An arginine on a β-strand, set among acidic and hydrophobic side chains, is the most distinctive residue of this site on a DUF6894 domain-containing protein from Microvirga. The binder is a nanobody, numbered sequentially along its chain rather than by an antibody scheme. All structures and binding effects are computed, not measured.

Target sequence: MPWFYRHIRQGDQLIHDTDGIELTDLDADRADALEGIRDILAEAIKRGNDVPLDDAIVITNKAGRELMTIPFIEALPPRLRGAA

Starting nanobody: QLQLVESGGGLVQAGGSLRLSCTASGFTYPMGWFRQGPGKEREFVASIRQSGISTYYADSVKGRFTISRDNAKNTLYLQMNSLKSEDTAVYYCATPKSPLVTVKIEGHYDYWGKGTRVTVSS

Backbone model:
Amino acid sequence: MPWFYRHIRQGDQLIHDTDGIELTDLDADRADALEGIRDILAEAIKRGNDVPLDDAIVITNKAGRELMTIPFIEALPPRLRGAA
Amino acid sequence: QLQLVESGGGLVQAGGSLRLSCTASGFTYPMGWFRQGPGKEREFVASIRQSGISTYYADSVKGRFTISRDNAKNTLYLQMNSLKSEDTAVYYCATPKSPLVTVKIEGHYDYWGKGTRVTVSS
Repeated sequence: MPWFYRHIRQGDQLIHDTDGIELTDLDADRADALEGIRDILAEAIKRGNDVPLDDAIVITNKAGRELMTIPFIEALPPRLRGAA
Repeated sequence: QLQLVESGGGLVQAGGSLRLSCTASGFTYPMGWFRQGPGKEREFVASIRQSGISTYYADSVKGRFTISRDNAKNTLYLQMNSLKSEDTAVYYCATPKSPLVTVKIEGHYDYWGKGTRVTVSS
């Protein structure tokens, strides 16, 4: 099974994932990552903090090749994305 | 600093039921149960995302075990039904530092409880 690395982009900073994840495919990785992002967003809302919608997950393979980028805002329902 | 304390383990006859609890000393994102049987490597049992909606199970426990959580009490549960001798193990509660992990992979969990022993007699 392929390895995926879920780096976090915050502004101009990239927080590297040095551990990686072995998953069946990229679609499974994307779906699971979206759920993790929703956990972050929900907690920010609950605490009344700024919601980090400008952050993103950058998924790479072991060699560091970018496979996809998931902006945190994509984890929101479409109606909430349009309100921005 | 985050502490996880499991409870509810014990001796139970095959076909019986047992409910495990794990209390966290603070906020947690995903949480999971792992187990280690005699002479075996620790293995994934079940996990649940922070919202309590998304749950994941090892094939060996699907349909028999139910994971749940009560976020108001910072408590994770594992309802174990139709227990078999092969379920005998020390059961560990765990949680990662980040929600952006695969919830089935042991190496992605950072905080671990001391475990609670479950013995299923025939």

Each candidate carries one or more replacements in the template, meaning the best design so far, and is compared with it. The first template is the starting nanobody, which cannot be placed on the target with confidence.

Replacing Pro99 with Trp, in the binder's CDR3 loop, is predicted to render the binder less potent at binding the target. Neither design has a reliable position on the target, so contacts cannot explain the loss. Pro99 stays.

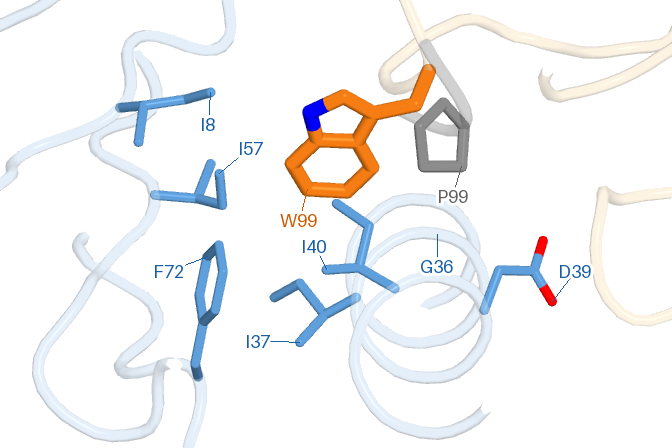
Pro99 to Trp near target Gly36, Asp39 and Ile40, with the old side chain gray, the new one orange and target residues blue. The close-ups each come from a single predicted structure, whose polar contacts are dashed; the text counts only contacts that most of the models share.

The computed verdict on Thr102 to His, also in CDR3, is greatly improved binding. The nanobody now adopts a well-defined position, in which His102 lies against target Arg6 and Ile21 and hydrogen-bonds to target Asp29. The imidazole ring offers both a flat packing surface and polar nitrogens, a combination the shorter threonine presumably cannot supply here. This candidate becomes the template.

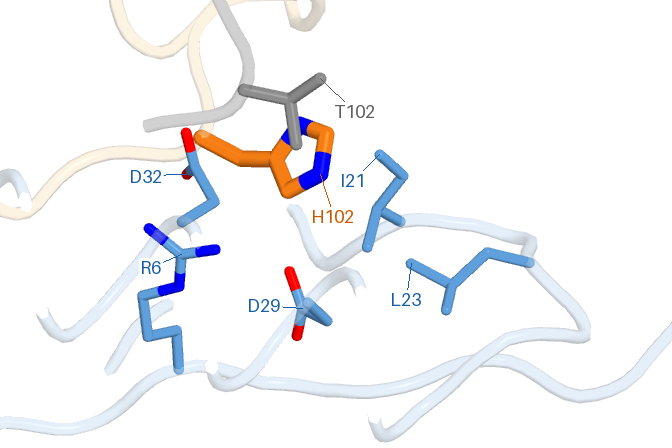
Thr102 to His, with target Arg6, Ile21 and Asp29.

Arg49 to Leu in CDR2, together with Pro99 to Ser, is expected to leave the binder holding the target far less tightly. In the template, Arg49 forms a salt bridge with target Asp32 and rests against Glu35, while Pro99 covers Gly36, Asp39 and Ile40 on the same target helix. The candidate has no dependable placement. Loss of the charge, the ring or both may be responsible, and neither replacement is kept.

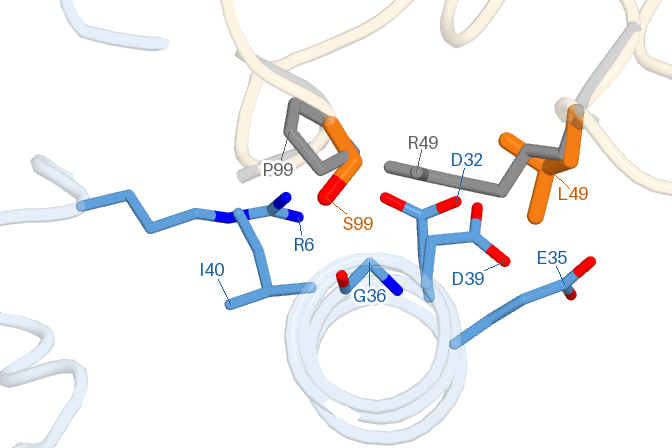
Arg49 to Leu and Pro99 to Ser, laid onto the template's pose, with target Asp32, Glu35, Gly36 and Ile40.

Carrying Ser54 to Lys and Tyr56 to His, in and beside CDR2, the nanobody is predicted to be a weaker binder than the template. The hydrogen bond from Ser54 to target Glu35 gives way to packing by the lysine. Tyr56 hydrogen-bonds to target Asp32, whereas the shorter histidine only grazes Asp32 and Glu35. Binder Arg49 gains salt bridges to target Glu35 and Asp39, but these apparently do not offset the lost hydrogen bonds. The template stands.

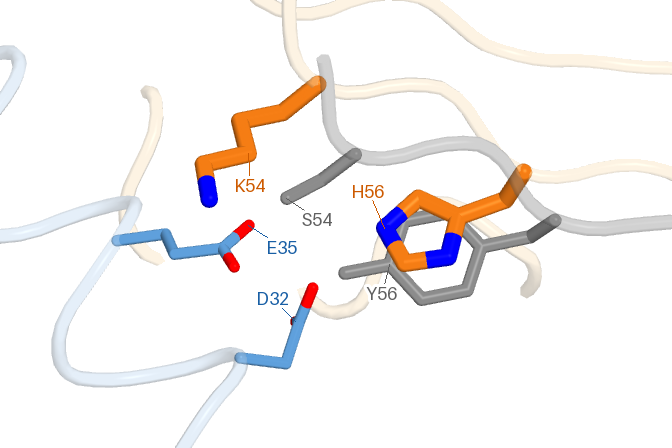
Ser54 to Lys and Tyr56 to His, with target Asp32 and Glu35.

Relative to the template, Leu100 to Ser in CDR3 makes the nanobody a far poorer predicted binder. Leu100 hydrogen-bonds through its backbone to target Arg6, and its side chain sits among target Ile8, Gly36, Ile37, Ile40, Ile57 and Phe72. With serine, no binding position can be assigned reliably. A small polar side chain probably cannot fill this hydrophobic pocket between helix and sheet, and the leucine is retained.

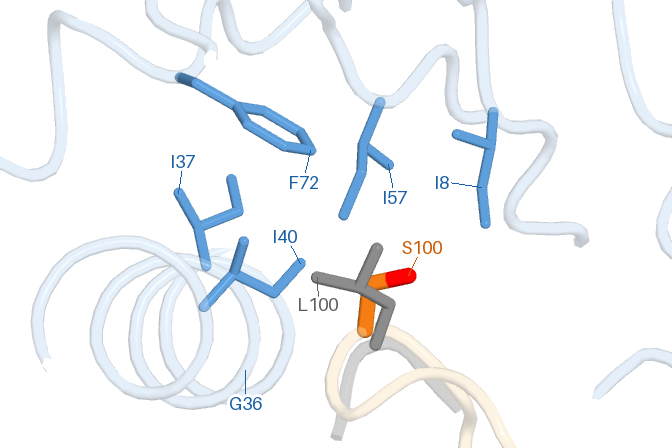
Leu100 to Ser, with target Ile8, Ile37, Ile40, Ile57 and Phe72.

Glu106 to Val with His108 to Tyr, both in CDR3, renders the modelled binder neither appreciably more nor less potent. Position 106 has no lasting contact with the target as either residue. Tyr108 preserves the histidine's hydrogen bond to target Asp17 and its packing against Asp19, and adds packing against Asp17 and a hydrogen bond to the Gly20 backbone. Binder Arg49 also gains a hydrogen bond to the backbone of target Asp32 and a salt bridge to Asp39. The added contacts bring no evident benefit, and the pair is not adopted.

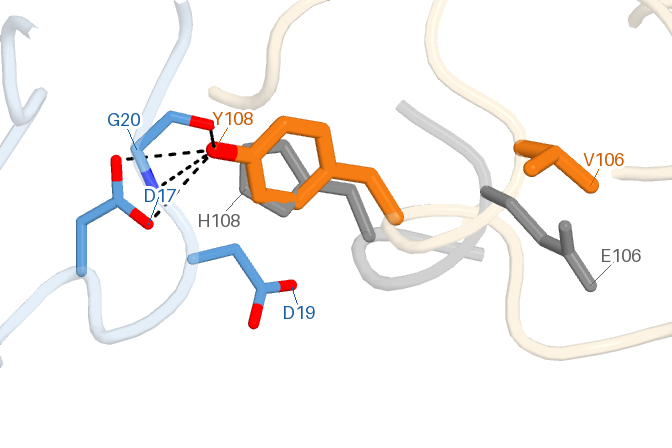
Glu106 to Val and His108 to Tyr, with target Asp17, Asp19 and Gly20.

The predicted verdict on His102 to Leu with Ile105 to Arg is sharply reduced binding. Leu102 touches target Ile21 and Leu23, but lacks the histidine's hydrogen bond to Asp29 and its contact with Arg6. Further along CDR3, Arg105 exchanges the isoleucine's packing against target Asp19 and Ile21 for a hydrogen bond to the Glu22 backbone. Either exchange could account for the loss, and both are discarded.

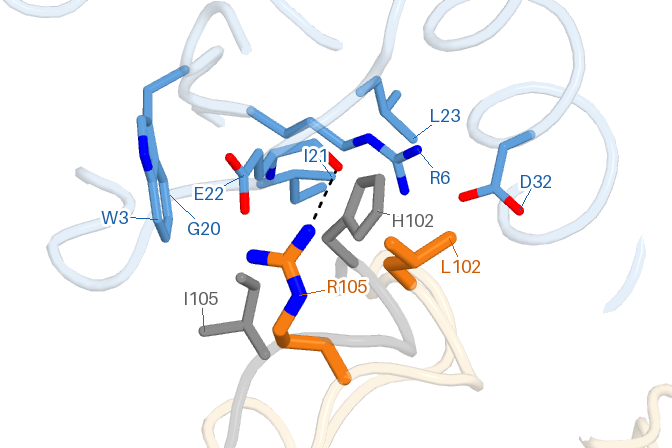
His102 to Leu and Ile105 to Arg, with target Arg6, Ile21, Glu22 and Leu23.

Lys97 to Glu, early in CDR3, is expected to leave the binder holding the target about as tightly. Neither side chain engages the target consistently, which may explain why a charge reversal is tolerated against so acidic a site. The salt bridge from binder Arg49 to target Asp39 appears again, still without a clear benefit. The template keeps Lys97.

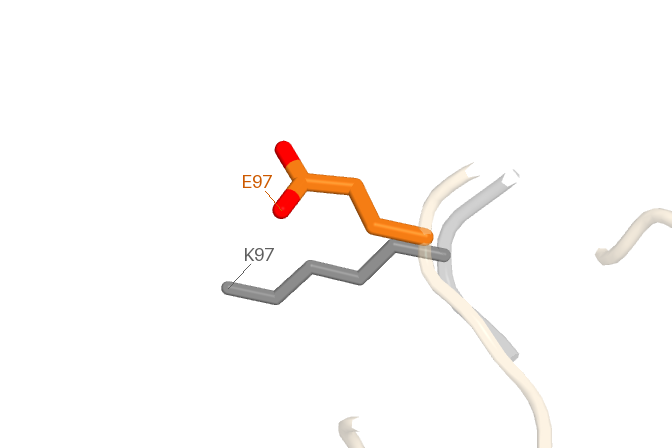
Lys97 to Glu, with no target residue close enough to be drawn.

Carrying Arg49 to Asn, the nanobody is predicted to be a much weaker binder than the template. Its position on the target becomes uncertain. Asparagine is neutral and probably too short to reproduce the arginine's contacts with target Asp32 and Glu35. This single replacement suggests that those contacts outweigh any repulsion between Arg49 and the nearby target Arg6. Arg49 stays.

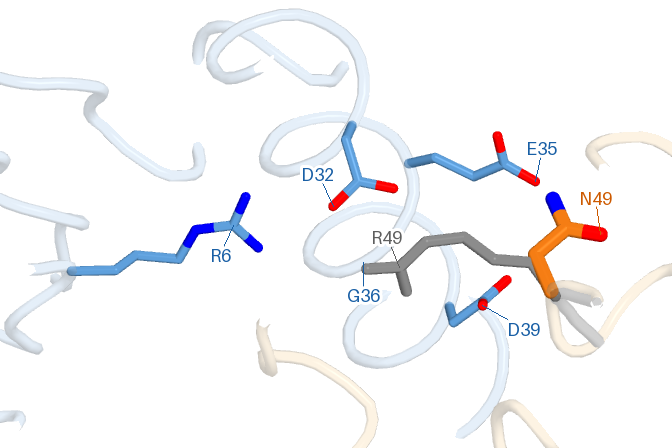
Arg49 to Asn, laid onto the template's pose, with target Arg6, Asp32 and Glu35.

Relative to the template, Tyr56 to Lys makes the nanobody a far poorer binder in the computed comparison. The hydroxyl that hydrogen-bonds to target Asp32 is gone, and no trustworthy complex emerges. Lysine could in principle pair with an aspartate, so the result suggests that the reach and rigidity of tyrosine matter more here than opposite charge. Tyr56 is retained.

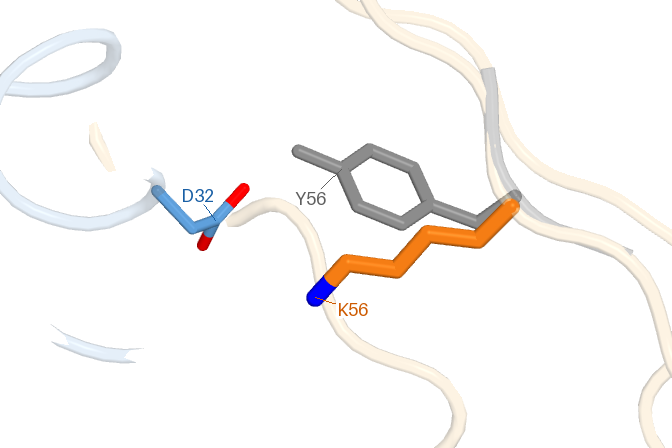
Tyr56 to Lys, laid onto the template's pose, with target Asp32.

His102 to Pro with His108 to Glu is predicted to render the binder much less potent. Pro102 still touches target Arg6 but loses the contacts with Ile21 and Asp29. Glu108 gives up the hydrogen bond to target Asp17 and places a negative charge beside Asp17 and Asp19, where repulsion is likely. Binder Arg49 gains bonds to target Asp39 and the Asp32 backbone without rescuing the candidate. The effects of the two replacements cannot be separated, and neither is kept.

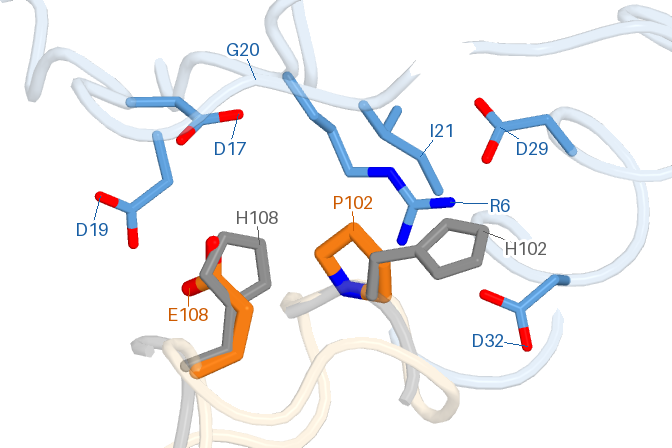
His102 to Pro and His108 to Glu, with target Arg6, Asp17, Asp19, Ile21 and Asp29.

The computed verdict on Leu100 to Asp is greatly reduced binding. As with serine, the nanobody no longer settles into a defined position. Burying a carboxylate among the target's isoleucines and Phe72 would be costly, and both results point to a need for nonpolar bulk here. The template is unchanged.

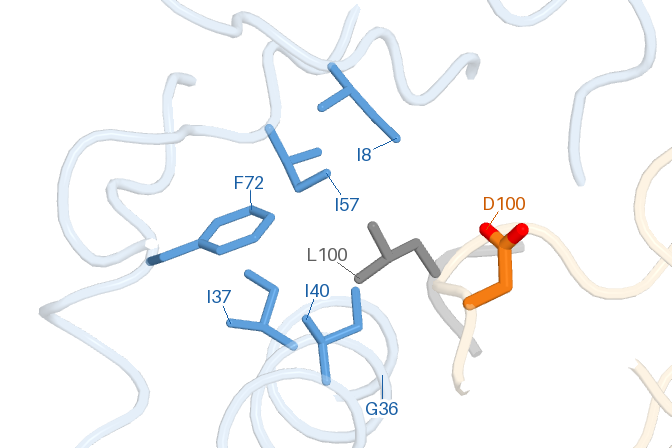
Leu100 to Asp, with target Ile8, Ile37, Ile40, Ile57 and Phe72.

Pro99 to Gly is expected to leave the binder holding the target far less tightly. The proline ring lies against target Gly36, Asp39 and Ile40, whereas glycine only brushes Gly36 and Ile40. Glycine may also loosen the loop next to binder Leu100. Since bulky tryptophan also fares worse in the starting design, a compact, rigid residue seems to suit this position. Pro99 remains.

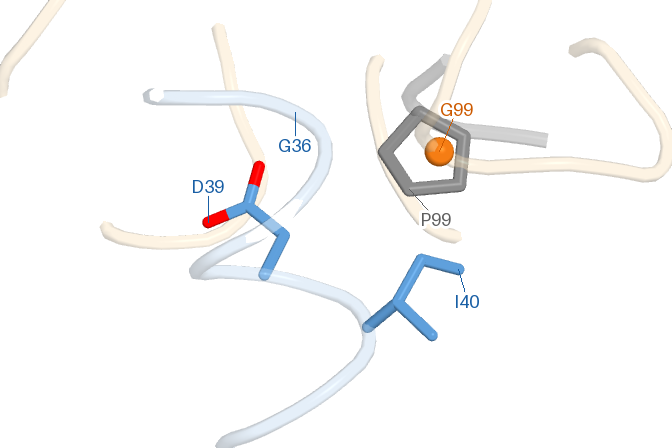
Pro99 to Gly, with target Gly36, Asp39 and Ile40.

Carrying Ser51 to Arg and Ser54 to Thr, both in CDR2, the nanobody is predicted to be a stronger binder than the template. Both serines hydrogen-bond to target Glu35. Thr54 keeps its bond and adds packing against Glu35, plausibly through its extra methyl group. Arg51 loses its bond and makes only glancing contact with target Asp39, although its charge may suit the acidic helix. Neither replacement can be credited alone, and the candidate becomes the template with both.

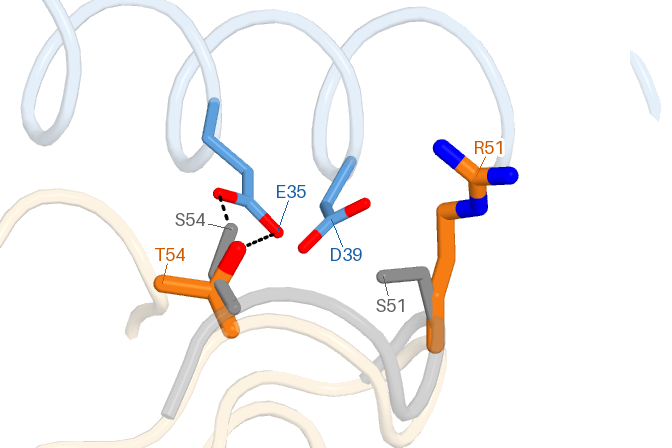
Ser51 to Arg and Ser54 to Thr, with target Glu35 and Asp39.

Relative to this template, Lys104 to Glu in CDR3 makes the nanobody a better predicted binder. Lys104 has no persistent contact with the target, and Glu104 only skims target Ile21, so the contacts do not explain the gain. The replacement is carried forward.

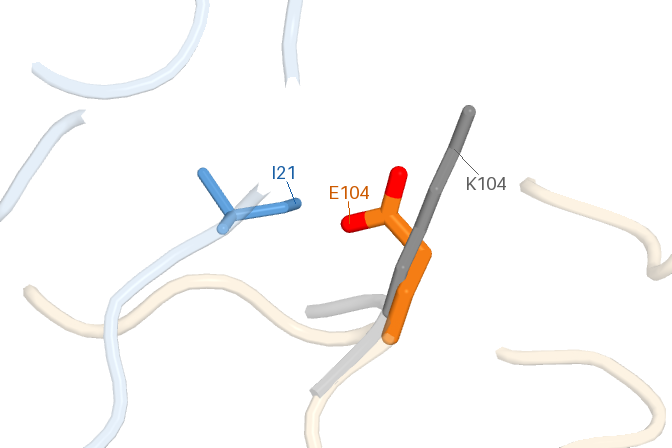
Lys104 to Glu, with target Ile21.

His102 to Asp is predicted to render the binder far less potent. In the current template, His102 hydrogen-bonds to target Arg6 and Asp29 and lies against Arg6 and Ile21. With aspartate, the complex cannot be modelled reliably. A carboxylate might attract Arg6, but it lacks the ring and would probably repel Asp29. His102 stays.

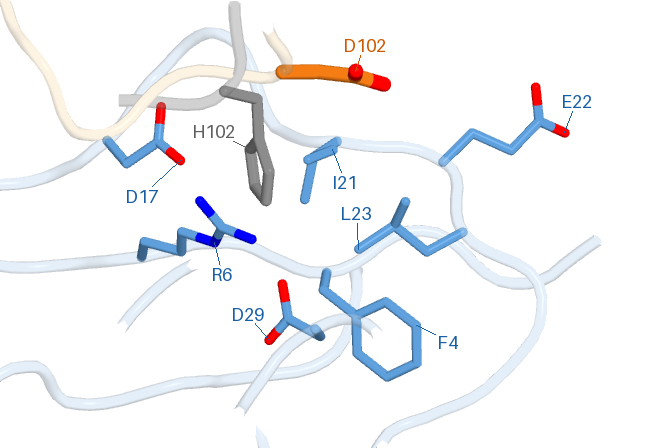
His102 to Asp, with target Arg6, Ile21 and Asp29.

The best design overall combines Thr102 to His, Ser51 to Arg, Ser54 to Thr and Lys104 to Glu. It is predicted to bind far better than the starting nanobody, and its interface is modelled with confidence.

Final sequence: QLQLVESGGGLVQAGGSLRLSCTASGFTYPMGWFRQGPGKEREFVASIRQRGITTYYADSVKGRFTISRDNAKNTLYLQMNSLKSEDTAVYYCATPKSPLVHVEIEGHYDYWGKGTRVTVSS

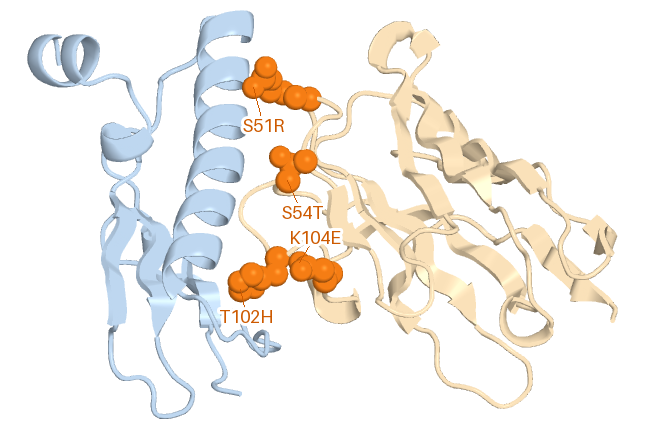
The whole final complex, with the target pale blue, the binder pale orange and the side chains that differ from the start as orange spheres.

Against this target, the predictions favor an interface built around binder positions 99 to 102. They call for a compact proline at 99 against the target helix, a hydrophobic leucine at 100 in the pocket, and a histidine at 102 that both packs and hydrogen-bonds between target Arg6, Ile21 and Asp29. Backbone hydrogen bonds from binder Leu100 and Val101 tie this stretch to target Arg6.

Along the acidic face of the helix, the predictions favor a long, positive arginine at 49 and a tyrosine at 56, both meeting target Asp32, along with the binder pair Arg51 and Thr54. Histidine or tyrosine at 108 appears to suit target Asp17 and Asp19, and glutamate is preferred to lysine at 104 for unclear reasons. Binder Ile105 lies against target Asp19 and Ile21, and binder Phe27 and Tyr29 against target Glu43, though none of these is tested alone.

The predictions argue against small polar or acidic residues at 100, glycine or tryptophan at 99, removal of the histidine at 102, shorter neutral residues at 49 and lysine at 56. An acidic residue at 108 is probably also best avoided.